Q: How can a nanobody grip beta strands whose greasy side chains lie among charged and polar ones? The target is the bacterial acyl-CoA thioester hydrolase YbgC.

Target: MEIRVYYEDTDAGGVVYHSNYLKYFERGRTEYLRDRGFSVGEMARRGFVFPVVHLEIDYRAPALHDDLLRVETTVLEIKKSSLTFAHQVLRISDERLLVTGIVKLACVGPGMKPKRLPEEIIQVIKE

Starting nanobody: QVQLQESGGGLVQTGGSLRLSCKASGRLFLRYVFAWSRQAPGKQREFVASIIFSGRSTYYSGSVKGRFTVSRDNAKETVYLQMNDLKPEDSAVYYCAAEDLLKAPLFGTDYKYWGRGTQVTVSS

Backbone model:
């Protein structure tokens, strides 16, 4: 999944503000699921929501205005009521690794109560 | 936390092929970047290849690019190094290494966990 860095993503120094990488991660896992037949919006209408419950992130180098980024997303772990993703943000021009992240999502239903992942998600998630 | 066991080394003629395996044991196999390094007698350990995720993010030293392929089988918790068109200068002890995804270099040898190594000897 590709993202162009716009001025709105940057601070006054021309680098992507650190919290915006979390938004890039979210886009990455949203499209990861969409490519496999699962809309996050449709899942929410079916009573499945996925709040972030844990985040680890390492900022290795900044992305700059007008960089073209690739967000790579893969599943690290599937549990009964949680998913853990890994994300890398690479600059396409030089294939430099800029940011890595690990994001754990809980699967919850109404009232934020734990809910079992739909079996069809478990079956289609691949490396 | 991670234990690594290399296998598949041996004697091979110039131009030949060999596949190394690295069995990893421990939790969260997918959380690690795996790398291959090598060390010939009297030389410093040098980076060969690394792999993150399911194989879409692979990196190679210039000396092996196009000849070697790193891959991983997550179900078997095993990392592979396919070595083709082998040359005498490829003779070395080959080591498997692992480092946490958040810390690991994509190029280089600054890794926390190392295997015991497997000898590869390429004859003229």
């Amino acid at each position: 999944m590709e993202i162009r860095v716009y001025y709105e993503d940057t601070d006054a120094g021309g680098v992507v503000y650190h919290s915006n990488y979390l938004k890039y991660f979210e886009r990455g896992r949203t499209e990861y699921l969409r490519d496999r037949g699962f809309s996050v919006g449709e899942m929410a209408r079916r009573g499945f929501v996925f709040p972030v419950v844990h985040l680890e992130i390492d900022y290795r180098a900044p992305a700059l205005h007008d960089d073209l980024l690739r967000v790579e997303t893969t599943v690290l772990e599937i549990k009964k009521s949680s998913l853990t993703f890994a994300h890398q943000v690479l600059r396409i021009s030089d294939e430099r690794l800029l940011v890595t992240g690990i994001v754990k999502l809980a699967c919850v239903g109404p009232g934020m109560k734990p809910k079992r992942l739909p079996e069809e998600i478990i079956q289609v998630i691949k490396e | 936390q991670v234990q690594l066991q290399e296998s598949g080394g041996g004697l091979v003629q110039t131009g030949g092929s060999l596949r190394l395996s690295c069995k990893a044991s421990g939790r969260l196999f997918l959380r690690y970047v795996f790398a291959w390094s090598r060390q010939a007698p009297g030389k410093q350990r040098e980076f060969v290849a690394s792999i993150i995720f399911s194989g879409r993010s692979t990196y190679y030293s210039g000396s092996v690019k196009g000849r070697f392929t790193v891959s991983r089988d997550n179900a078997k918790e095993t990392v592979y190094l396919q070595m083709n068109d082998l040359k005498p200068e490829d003779s070395a002890v080959y080591y498997c290494a692992a480092e946490d995804l958040l810390k690991a270099p994509l190029f280089g040898t600054d890794y926390k966990y190392w295997g015991r190594g497997t000898q590869v000897t390429v004859s003229s």

A: It must cover nonpolar surface without stranding polar groups. The structures and binding changes here are all computed, and none is confirmed by measurement. Numbering is sequential along each chain, not by an antibody scheme. Each mutant is built on the running best and compared with it.

Q: What do R31D, F53H and A104F, one in each nanobody CDR, do?

A: Predicted affinity is much lower, and no reliable pose emerges. R31 had a salt bridge to target E56, which aspartate may repel. F53 lay against target T74, A86, H87 and Q88, and A104's backbone hydrogen-bonded to target R60. The starting design stays.

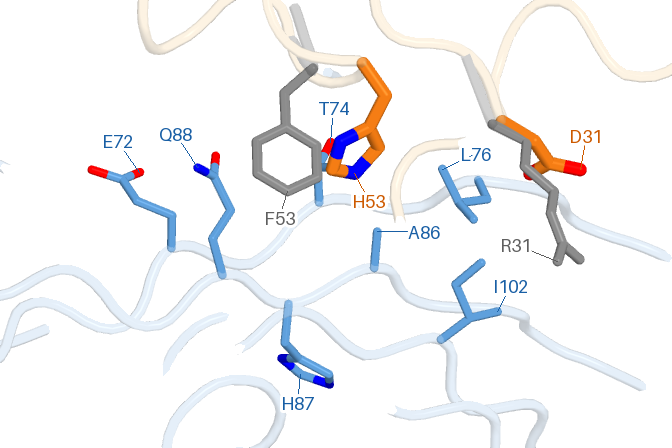
F53H and R31D on the earlier pose near target T74, Q88 and I102, with old side chains gray, new ones orange and target residues blue. The close-ups each come from a single predicted structure, whose polar contacts are dashed; some don't hold up in repeat predictions, and the text doesn't count them.

Q: And L28K in CDR1, with L101F and K103R in CDR3?

A: Computed binding goes up, making this the running best. F101 keeps leucine's backbone bond to target R60 and contact with I102, and also reaches target A86, H87 and T100. The broader ring plausibly helps, though it is not isolated and some CDR2 contacts are lost. K28 has no lasting contact, and R103, like the lysine, only grazes target R60.

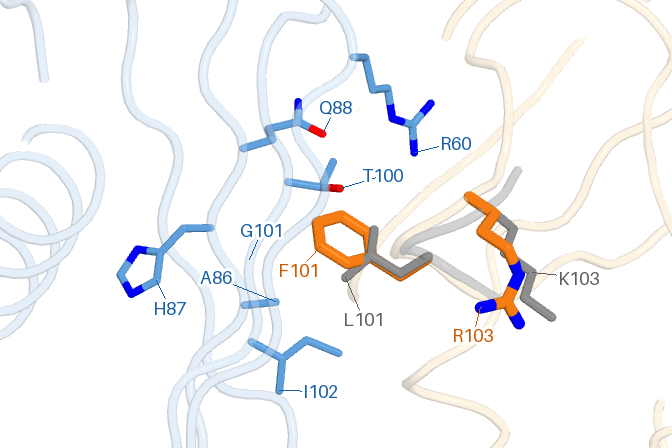
L101F and K103R near target R60, A86, T100 and I102.

Q: What about K28N and F34M in CDR1, with I52L in CDR2?

A: Predicted affinity is much higher, and all three carry forward. Where I52 only brushed target Q88, L52 rests against Q88 and L97, so leucine's branching may fit better. Binder S54 and S57 gain hydrogen bonds to target E72 and R70, respectively. N28 skims target L76 and position 34 still has no steady contact, but credit cannot be divided.

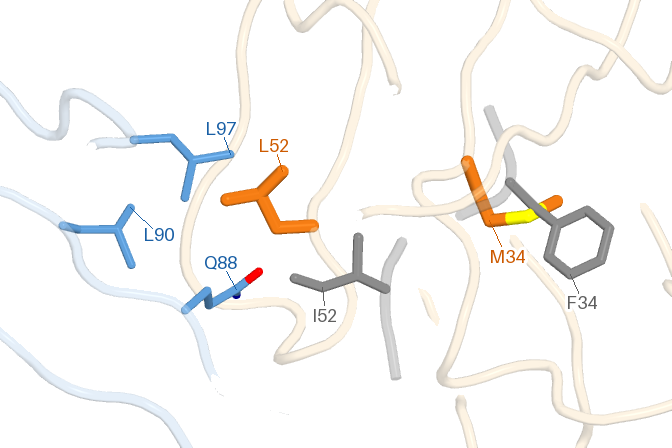
I52L and F34M, with target Q88, L90 and L97.

Q: How do S54R and R56H in CDR2 fare with F101V?

A: Computed binding goes down sharply, with no dependable pose. S54 had a hydrogen bond and R56 a salt bridge to target E72, and both are put at risk. Valine may also be too short to cover F101's patch.

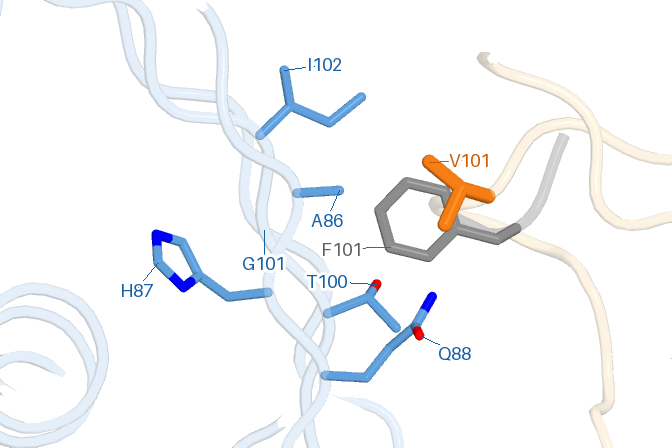
F101V near target A86, T100 and I102.

Q: L52N with R103D?

A: This mutant's predicted affinity is much lower. N52 hydrogen-bonds to target Q88 and D103 forms a salt bridge with target R60, but leucine's packing disappears, as do binder S57's bonds to target R70 and E95. Polar pairs must pay for shedding water, and these apparently do not make up the losses.

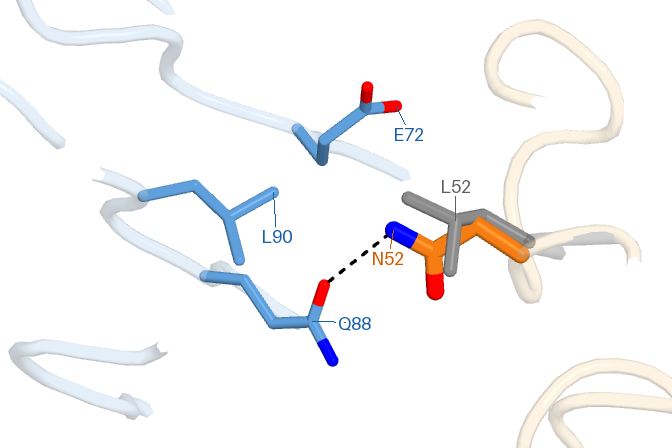
L52N near target E72, Q88 and L90, with the old binder laid onto the new pose.

Q: L30K in CDR1 with L52F?

A: Computed binding goes far down. The pose shifts: F52 meets target Q88 but not L97, and binder S54 loses target E72. K30, like the leucine, makes only glancing contact. The ring may be too bulky at 52.

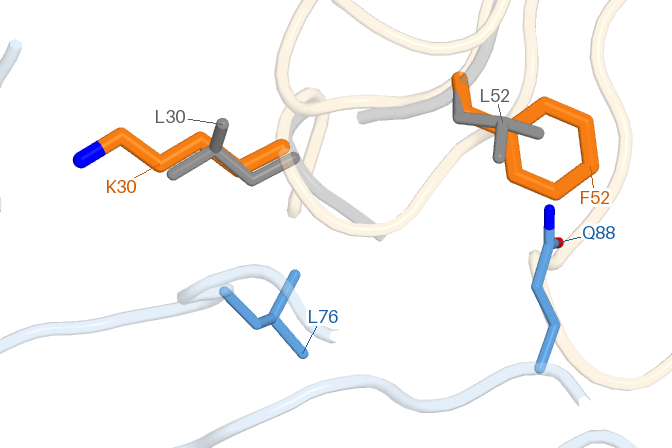
L52F and L30K near target L76 and Q88, with the old binder laid onto the new pose.

Q: L52S and F53T, side by side in CDR2?

A: Predicted affinity is much lower, and the pose is uncertain. These small polar side chains probably cannot replace the nonpolar cover over target T74, A86, Q88 and L97.

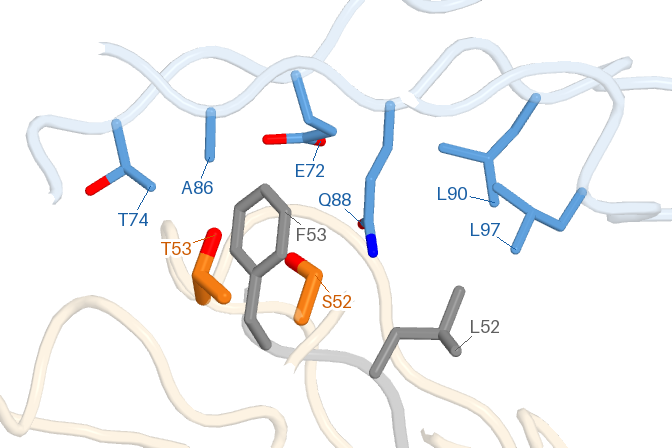
F53T and L52S near target T74, A86, Q88 and L97.

Q: N28W, L52S and CDR2's S57K?

A: Computed binding goes down steeply, without a trustworthy pose. Besides removing L52, this mutant replaces the serine bonded to target R70 and E95 with a lysine that R70 could repel. N28 had little contact to lose.

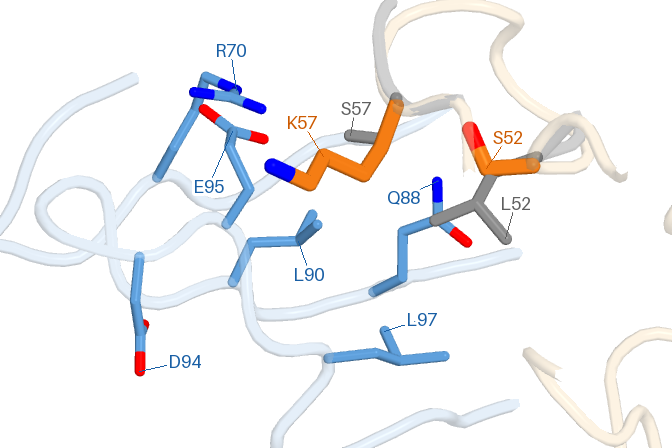
S57K and L52S on the earlier pose near target R70, Q88, E95 and L97.

Q: N28T, S54Q and F101Y?

A: Together they give much lower predicted affinity. Y101 keeps the ring's packing and hydrogen-bonds to target H87's backbone, but the pose moves and its backbone bond to target R60 is gone. Q54 loses serine's bond to target E72, and T28 makes no lasting contact. One new bond seemingly cannot offset the rearrangement.

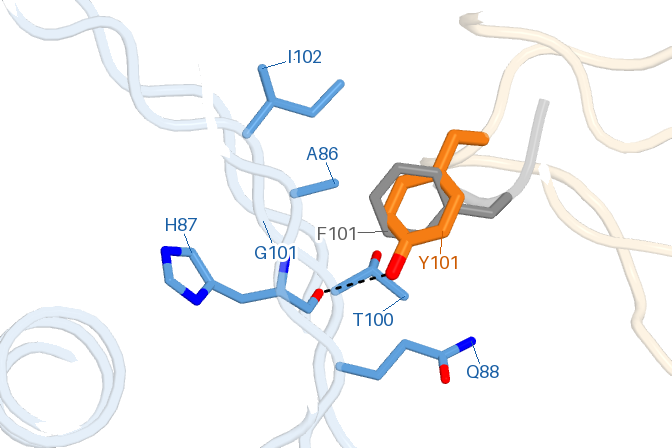
F101Y near target A86, H87, T100 and I102.

Q: N28F and R31V, both in CDR1?

A: Computed binding goes down markedly, and no pose is convincing. In the running best, N28 only grazes target L76, and R31 only grazes target E56, L76 and I102, so the contacts do not explain this.

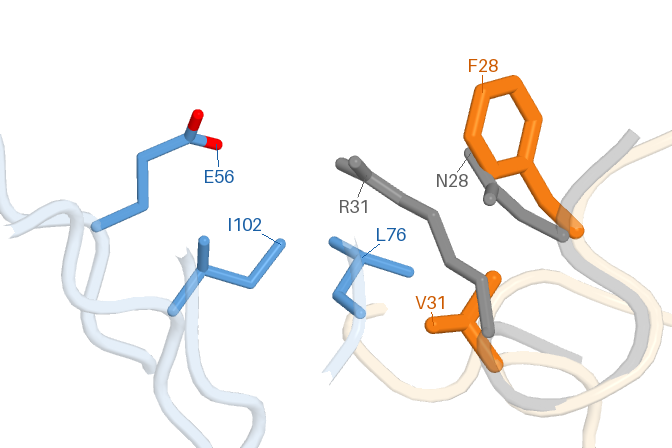
R31V and N28F near target E56, L76 and I102.

Q: L30N with F101S?

A: Predicted affinity is far lower, with the pose unresolved. L30 merely skimmed target T74, V75 and L76, so the likelier cause is losing the ring over target A86, T100 and I102.

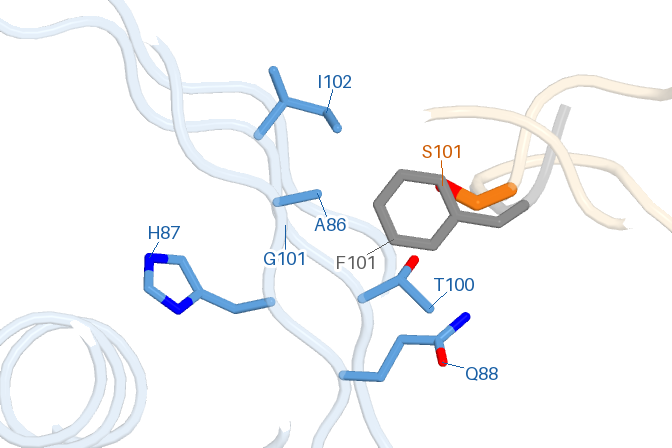
F101S near target A86, T100 and I102.

Q: S54Y with S57W?

A: Computed binding goes down. In a shifted pose, Y54 bonds to target L76's backbone and W57 spreads over target E72, T73, T74 and Q88. However, the serines' bonds vanish and binder L52 and F53 leave Q88, suggesting that the added bulk displaces a better fit.

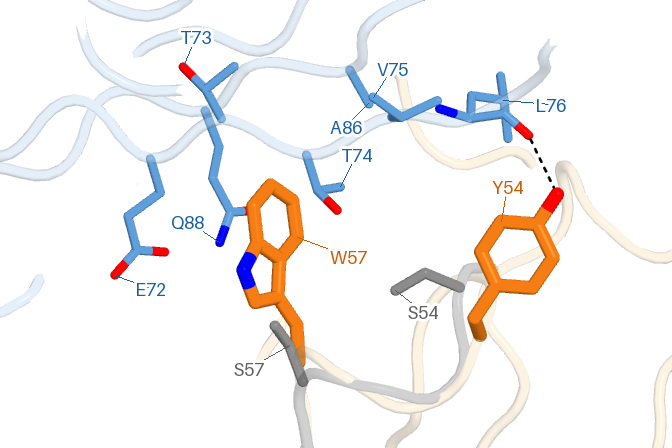
S57W and S54Y near target E72, T74, L76 and Q88, with the old binder laid onto the new pose.

Q: L30I with F101I and L106F in CDR3?

A: Much lower predicted affinity results, with no credible pose. All three stay hydrophobic, so shape may matter: isoleucine lacks F101's flat ring, and phenylalanine could crowd target L97, where L106 sat.

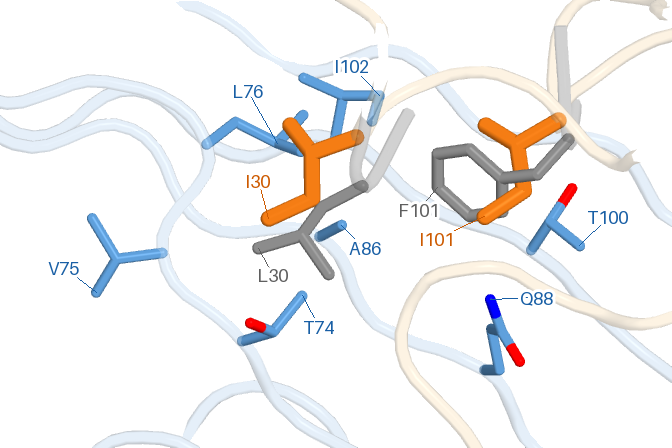
F101I and L30I near target L76, A86, T100 and I102.

Q: T58A in CDR2 with L106V?

A: Predicted affinity is higher, and this becomes the running best. V106 rests on target L97 as leucine did, and neither residue at 58 makes steady contact. The contacts leave the gain unexplained.

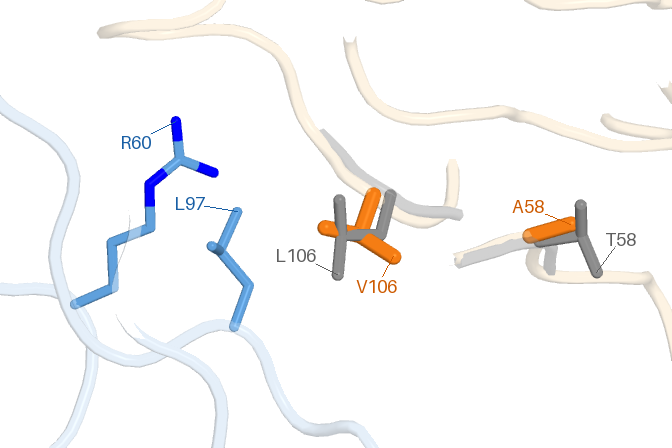
L106V and T58A, with target R60 and L97.

Q: L52A, R56Q and CDR3's L102H?

A: Computed binding goes down heavily, leaving no reliable pose. L102 lay against target E56, T100, G101 and I102, with backbone bonds to target R60 and T100, and a polar ring may fit poorly there. Alanine shortens position 52. Glutamine removes R56's like charge beside target R70, but any relief is hidden.

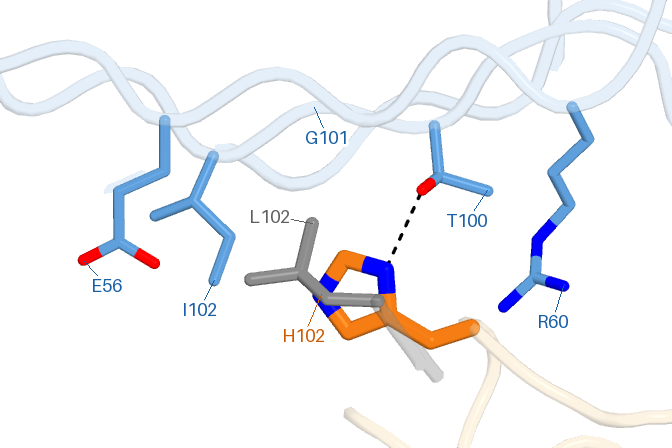
L102H near target E56, R60, T100 and I102.

Q: N28L, F53Y and L102F?

A: Predicted affinity is much lower, and the placement is doubtful. Tyrosine adds a hydroxyl where F53 met target T74, A86 and Q88, while a ring at 102 could disturb the backbone bonds. N28 was peripheral, but no mutation is isolated.

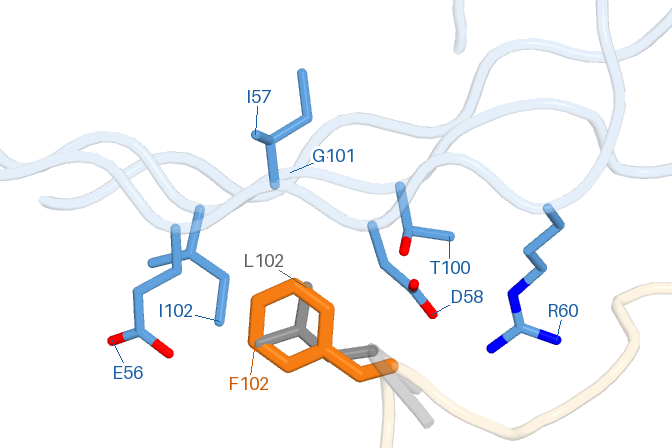
L102F near target E56, R60, T100 and I102.

Q: R31I, F53H and S54Q?

A: Computed binding goes far down, with no dependable pose. Histidine makes the ring at 53 more polar, and glutamine may overreach where S54 bonded to target E72. R31's contacts were faint.

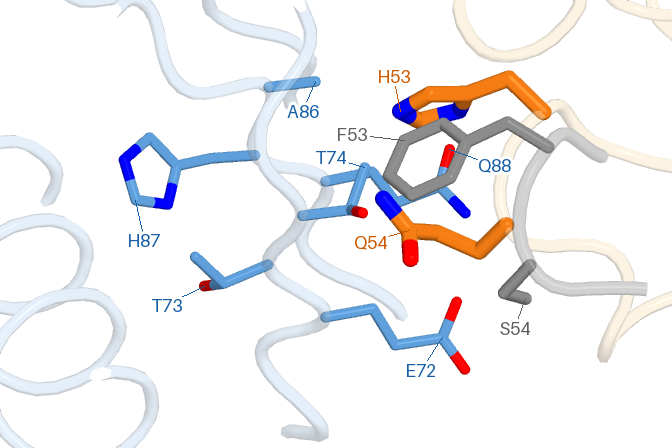
F53H and S54Q on the earlier pose near target E72, T74, A86 and Q88.

Q: Which design is best overall?

A: The one carrying L28N, F34M, I52L, T58A, L101F, K103R and L106V. Its predicted affinity is much higher than the starting design's, and its modelled interface is confident.

Final nanobody: QVQLQESGGGLVQTGGSLRLSCKASGRNFLRYVMAWSRQAPGKQREFVASILFSGRSAYYSGSVKGRFTVSRDNAKETVYLQMNDLKPEDSAVYYCAAEDFLRAPVFGTDYKYWGRGTQVTVSS

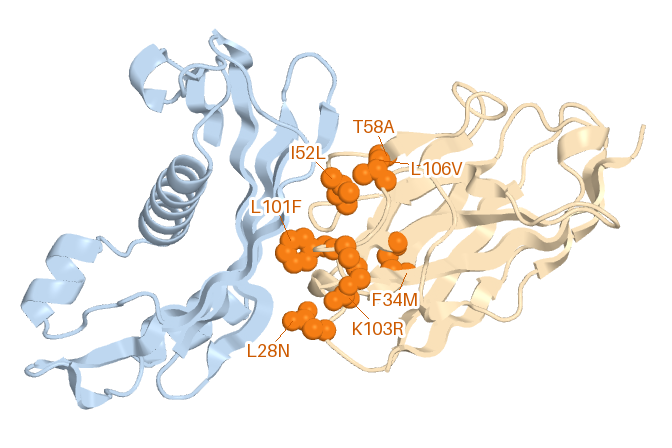
The final complex, with the target pale blue, the binder pale orange and side chains that differ from the start as orange spheres.

Q: What does this target want from a binder?

A: The predictions favor closely fitted nonpolar side chains in CDR2 and CDR3, though mutations always come in groups, so each preference is an inference. Leucine at 52 covers target Q88 and L97, and phenylalanine at 53 covers target T74, A86 and Q88. Phenylalanine at 101 and leucine at 102 meet target T100 and I102, and a modest aliphatic residue at 106 meets target L97.

Around these, the predictions favor small serines at 54 and 57 bonding to target E72, R70 and E95. The final model also has binder Y59 bonded to target E95's backbone, and backbone bonds from binder 101, 102 and 104 to target R60. They disfavor polar or smaller replacements at 52, 53 and 101, extra bulk at 52, 54, 57 and 102, and new polar contacts bought at the cost of existing packing.